The target is acylphosphatase.

Target sequence: MASHGEASPYAVRLSARVFGVVQGVGFRFWTMGKAEELGLTGEVRNVDDGSVAVVAEGPEPQVRALLDWLKSDRTPGRVERVEDELSAADGSFHGFRAR

Starting binder sequence: SLEKLVEKLLEFIDKVQKLSPKEAKELIAKFGEEYGEEILEFIDMLKEKYPNDPAAQKVLEFLKFMYAAAGGDVEKFLKFIAENPAVKEFIKSQ

All structures and binding outcomes here are computed predictions, not measurements.

## Round 1: I39L/L40N

The helix 2 pair I39L/L40N probably makes a worse binder than the starting design, which remains the incumbent, or best so far. Binder I39 and L40 both rest against target F29, and L40 also reaches target R28, M32 and A98. The variant has no reliable pose, but polar asparagine may suit this largely nonpolar patch poorly.

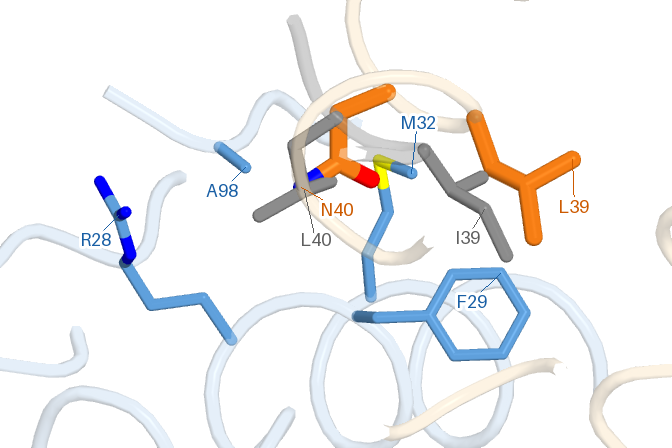
I39L/L40N near target R28, F29, M32 and A98, with old side chains gray, new ones orange and target residues blue. In every panel, a dashed line is a polar contact in that particular model; the description keeps to bonds found in a majority of the models.

## Round 2: E37Q/Y67F

With E37Q/Y67F, the binder is predicted to underperform the incumbent. Binder E37 loses the charge behind its salt bridge to target R28, while binder Y67, which lies against target W30, G33, K34 and E37, loses its hydroxyl. The variant cannot be placed confidently, and either substitution could be responsible.

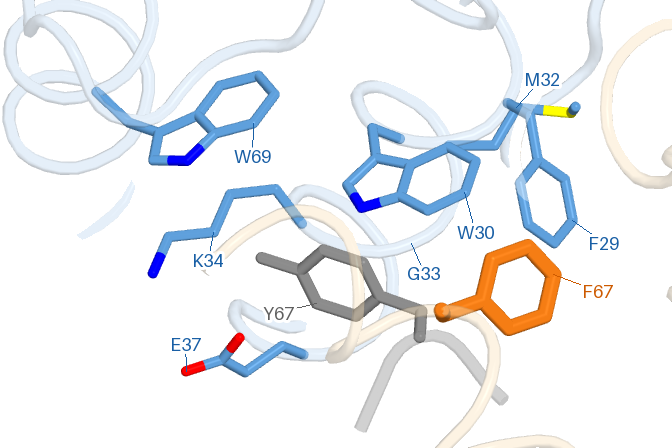
Y67F and its target surroundings, including W30, G33, K34 and E37.

## Round 3: A29L

The A29L variant is expected to bind about as strongly as the incumbent. On helix 2, alanine only grazes target W30, whereas leucine packs against it. The added contact brings no evident benefit, and alanine stays.

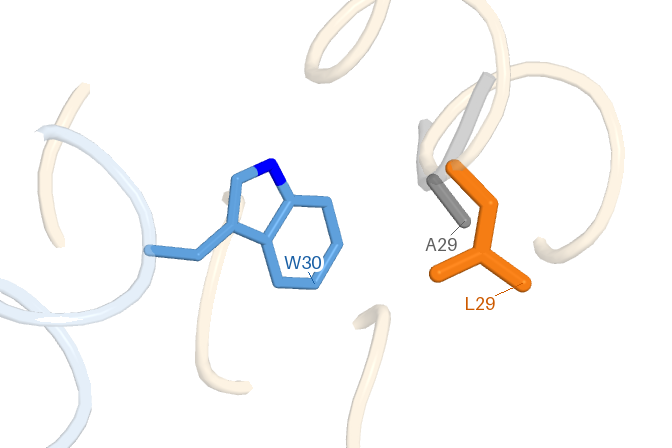
A29L beside target W30.

## Round 4: Y67Q

Carrying Y67Q, the binder forms a stronger predicted interaction and becomes the incumbent. This helix 3 position gives up target W30, K34 and E37, keeps G33, and now both packs against F29 and hydrogen-bonds to its backbone. That bond plausibly outweighs the broader aromatic contact. Elsewhere, binder E33 shifts from target P76 to V25, and binder K64 loses its salt bridge to target E36.

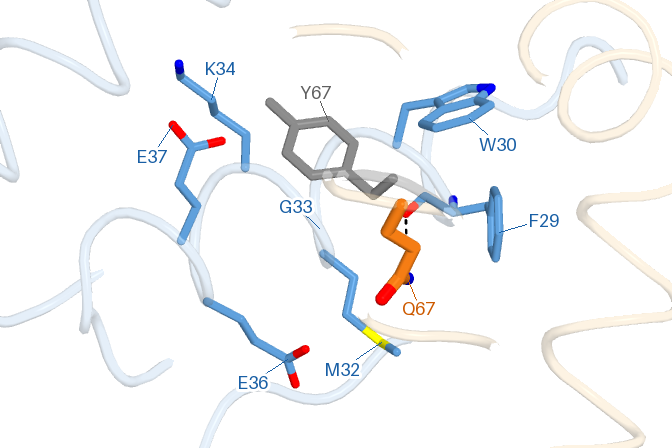
Y67Q among target residues including F29, W30, G33 and K34.

## Round 5: G32T

Predicted binding verdict for G32T: much worse. In helix 2, glycine sits just within reach of target G26, F29 and W30. Threonine adds packing with F29 and a hydrogen bond to W30, but its branched side chain may crowd a spot where the helix needs to approach closely.

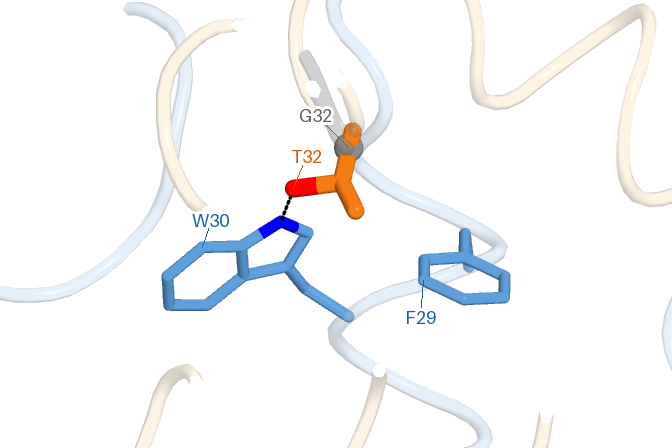
G32T beside target F29 and W30.

## Round 6: M66T

Modelled binding after M66T is far worse than that of the incumbent. Both side chains reach target F29 from helix 3, so the contacts alone do not explain the drop. Long, flexible methionine may cover the ring better than short, polar threonine.

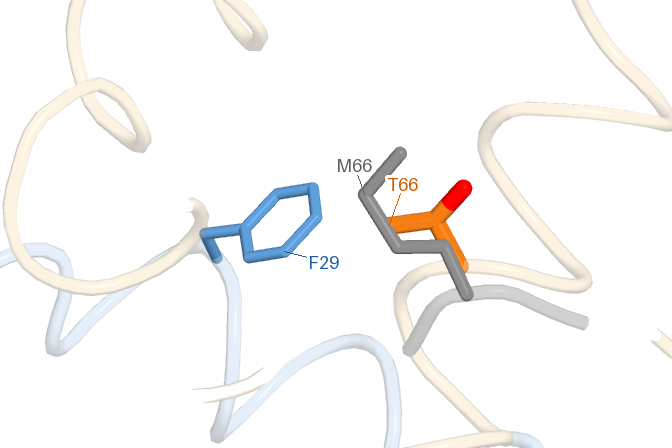
M66T beside target F29.

## Round 7: Q67E

An amide-to-acid swap, Q67E, is predicted to give a far worse binder. Glutamate still touches target F29 and G33 but loses the hydrogen bond to the F29 backbone, presumably because a carboxylate cannot donate to a carbonyl. Binder E33 also moves from target V25 back to P76.

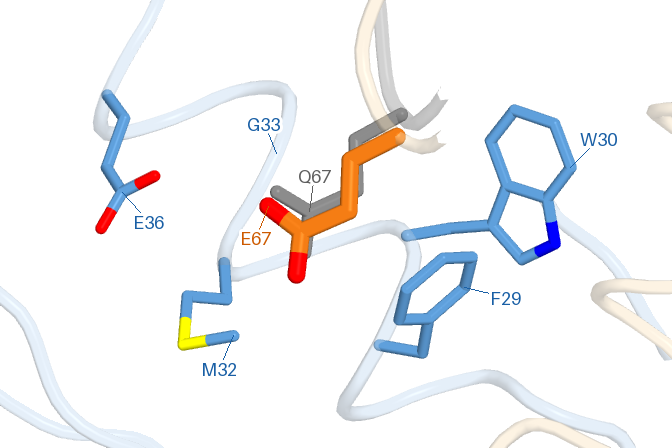
Q67E near target F29, W30, M32, G33 and E36.

## Round 8: Y35H/K64A

Assessed computationally, Y35H/K64A underperforms the incumbent. Binder position 35 makes no lasting target contact with either side chain, and alanine at 64 removes only a faint contact with target E36. These small interface changes leave the loss unexplained.

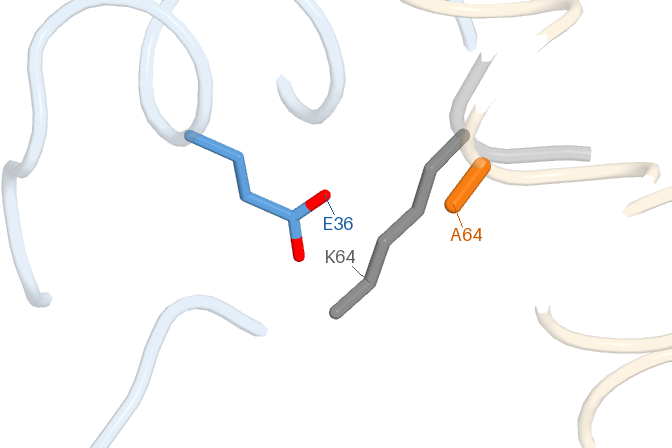
K64A beside target E36.

## Round 9: E37Y

The E37Y variant appears, by prediction, to bind far less strongly than the incumbent. Neutral, bulky tyrosine cannot reproduce the salt bridge from binder E37 to target R28. That is the likely cost, although the variant has no dependable pose to confirm it.

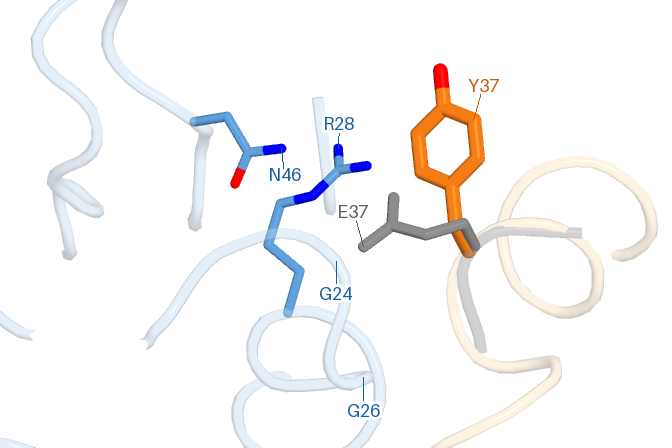
E37Y overlaid on the incumbent's pose, near target G24, G26, R28 and N46.

## Round 10: E37L/M66I

Carrying E37L/M66I, the binder forms a far weaker computed interaction than the incumbent. Leucine removes the acid facing target R28, and isoleucine replaces the methionine lying on target F29. The pose is uncertain and the effects cannot be separated, though each position is sensitive when changed alone.

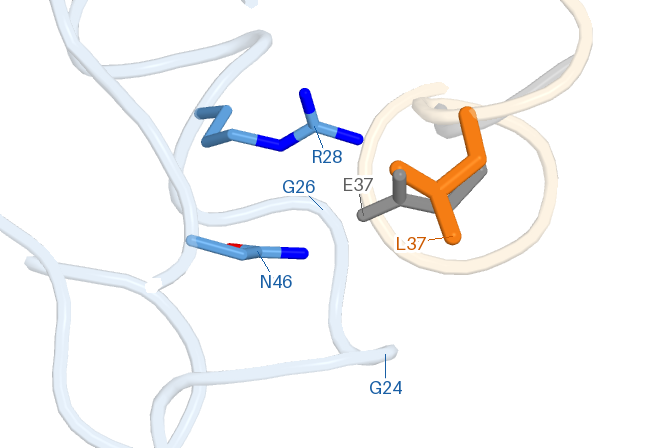
E37L overlaid on the incumbent's pose, near target G24, G26, R28 and N46.

## Round 11: L40V/Q67Y

For L40V/Q67Y, the verdict is sharply worsened predicted binding. Valine, though shorter, keeps leucine's contacts with target R28, F29 and A98. Tyrosine lies against target W30, G33 and K34 and forfeits the bond to the F29 backbone. Round 4 suggests that this reversal contributes, but valine may add to the loss.

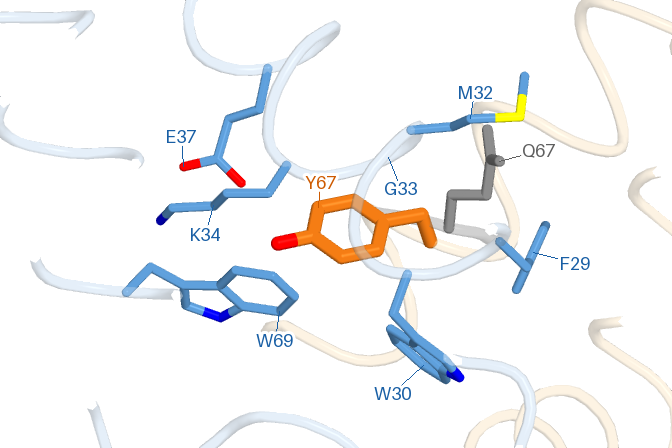
Q67Y among target residues including F29, W30, G33 and K34.

## Round 12: G32S/L63F

After G32S/L63F, expected binding is worse than the incumbent's. Two glancing contacts become fuller ones, with serine against target F29 and W30 and phenylalanine against F29. As with G32T, extra bulk around these rings may be unwelcome, though neither substitution is tested alone.

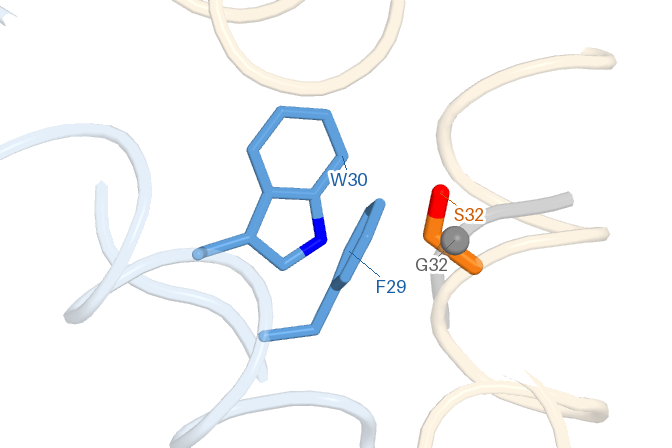
G32S beside target F29 and W30.

## Round 13: E33N

In helix 2, E33N is predicted to make a far better binder, and it joins Y67Q in the incumbent. Glutamate only leans on target V25. Asparagine hydrogen-bonds to target W30, and its backbone bonds to the backbone of target G26. The shorter, neutral side chain probably lets the helix settle against this target loop.

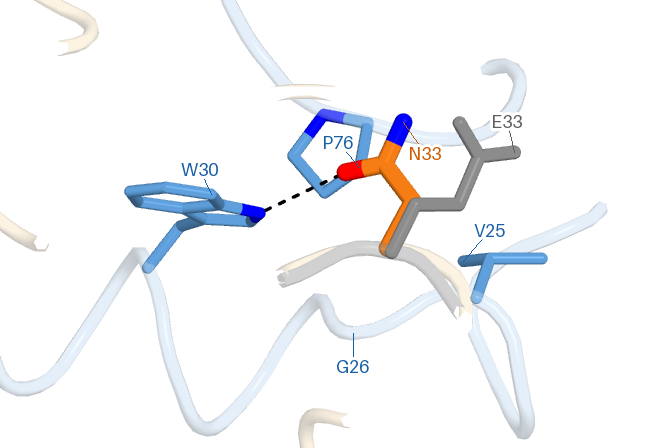
E33N near target V25, G26, W30 and P76.

## Round 14: N33W

With N33W, the binder falls far short of the incumbent in predicted binding. Tryptophan rests on target P76 and loses the hydrogen bonds to both G26 and W30, while binder L40 loses target M32. A large ring apparently cannot make up for those directional bonds.

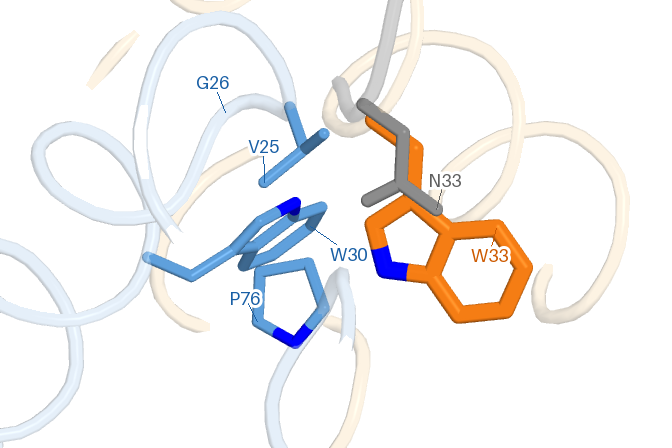
N33W near target V25, G26, W30 and P76.

## Round 15: I28L

The I28L variant is expected to bind less strongly than the incumbent. Leucine turns a marginal contact with target W30 into packing, but binder L40, further along helix 2, loses target M32. Pressing at one point may nudge the helix away at another.

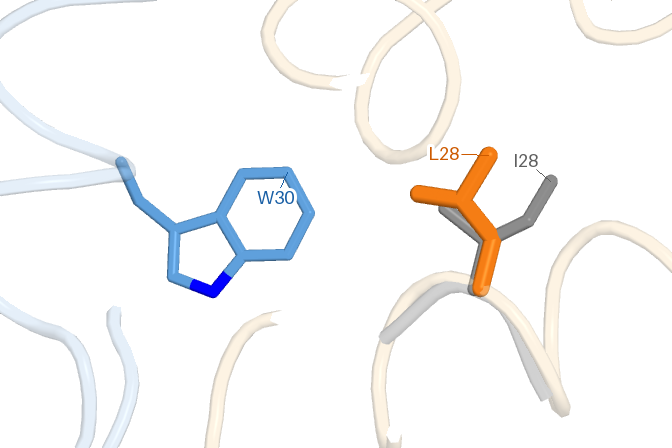
I28L beside target W30.

## Round 16: L40P

Carrying L40P, the binder has a far weaker modelled interaction than the incumbent. Of leucine's target partners, R28, F29, M32 and A98, proline keeps only A98. Binder E37 picks up target G24, but binder N33 loses its backbone bond to target G26. Proline probably distorts helix 2 as well as shrinking the nonpolar contact.

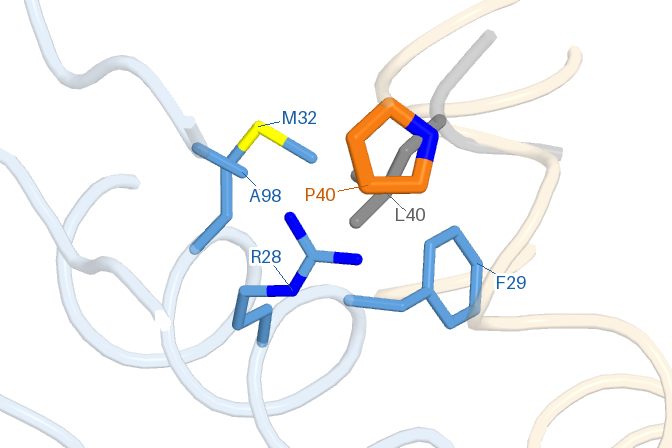
L40P near target R28, F29, M32 and A98.

## Round 17: Q67I

Computed binding verdict for Q67I: much worse. Isoleucine touches target F29, W30 and G33, but its side chain cannot hydrogen-bond to the F29 backbone. The bond between binder N33 and target G26 also disappears. As with tyrosine and glutamate, packing seems a poor replacement for a well-placed amide.

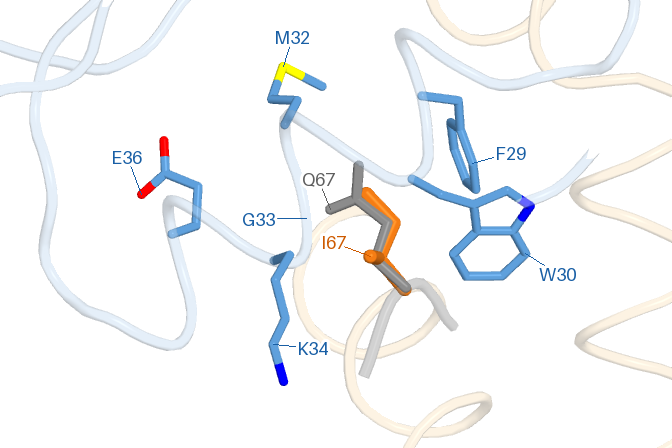
Q67I among target residues including F29, W30 and G33.

## Round 18: I39Y

Predicted binding after I39Y is far below the incumbent's. Tyrosine still meets target F29, but binder N33 loses its bond to target G26, binder L40 loses target M32, and binder M66 loses target F29. Such scattered losses suggest that the larger side chain wedges the surfaces apart.

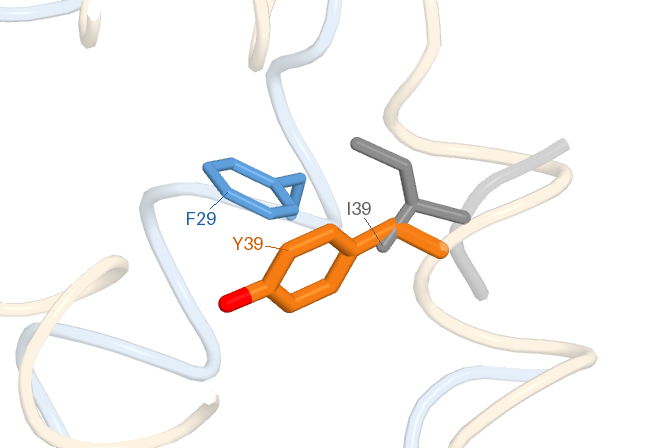
I39Y beside target F29.

## Round 19: A29K/E37D

The helix 2 pair A29K/E37D is predicted to make a better binder, and both substitutions enter the incumbent. Lysine, like alanine, only brushes target W30, and aspartate keeps the salt bridge to target R28. The shorter acid may hold that bridge more favorably, but the unchanged contacts neither explain the gain nor assign it to one substitution.

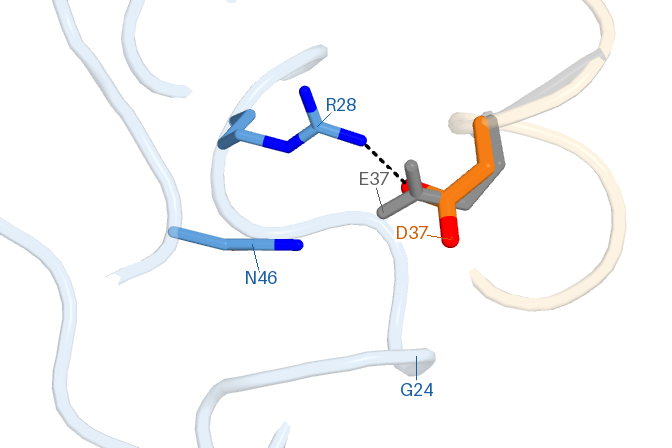
E37D near target G24, R28 and N46.

## The resulting design

The best design overall carries A29K/E33N/E37D/Y67Q. It is predicted to bind far better than the start, and its interface is modelled with confidence.

Final binder sequence: SLEKLVEKLLEFIDKVQKLSPKEAKELIKKFGNEYGDEILEFIDMLKEKYPNDPAAQKVLEFLKFMQAAAGGDVEKFLKFIAENPAVKEFIKSQ

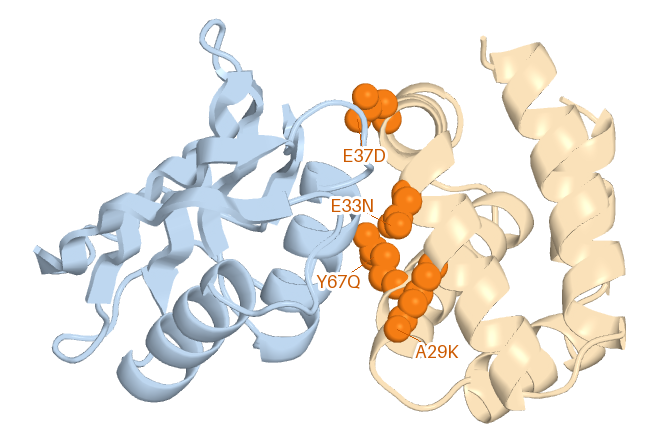
The final complex, with the target pale blue, the binder pale orange and the side chains changed by A29K/E33N/E37D/Y67Q as orange spheres.

## What the target wants

The predictions favor a close nonpolar fit around target F29 and W30, held by three polar anchors. Binder N33 bonds to target W30 and the G26 backbone, an acid at binder position 37 pairs with target R28, and binder Q67 bonds to the target F29 backbone. Between them, binder I39, L40 and M66 surround target F29, with L40 extending to target R28, M32 and A98, while binder A70 sits against target W30.

They also favor keeping glycine at binder position 32 and isoleucine at 28, since extra packing on the two target rings is no guarantee of improvement. The binder changes to avoid are large aromatics at 33 or 39, loss of the charge at 37, proline at 40, threonine at 66, and replacements at 67 that give up its hydrogen bond.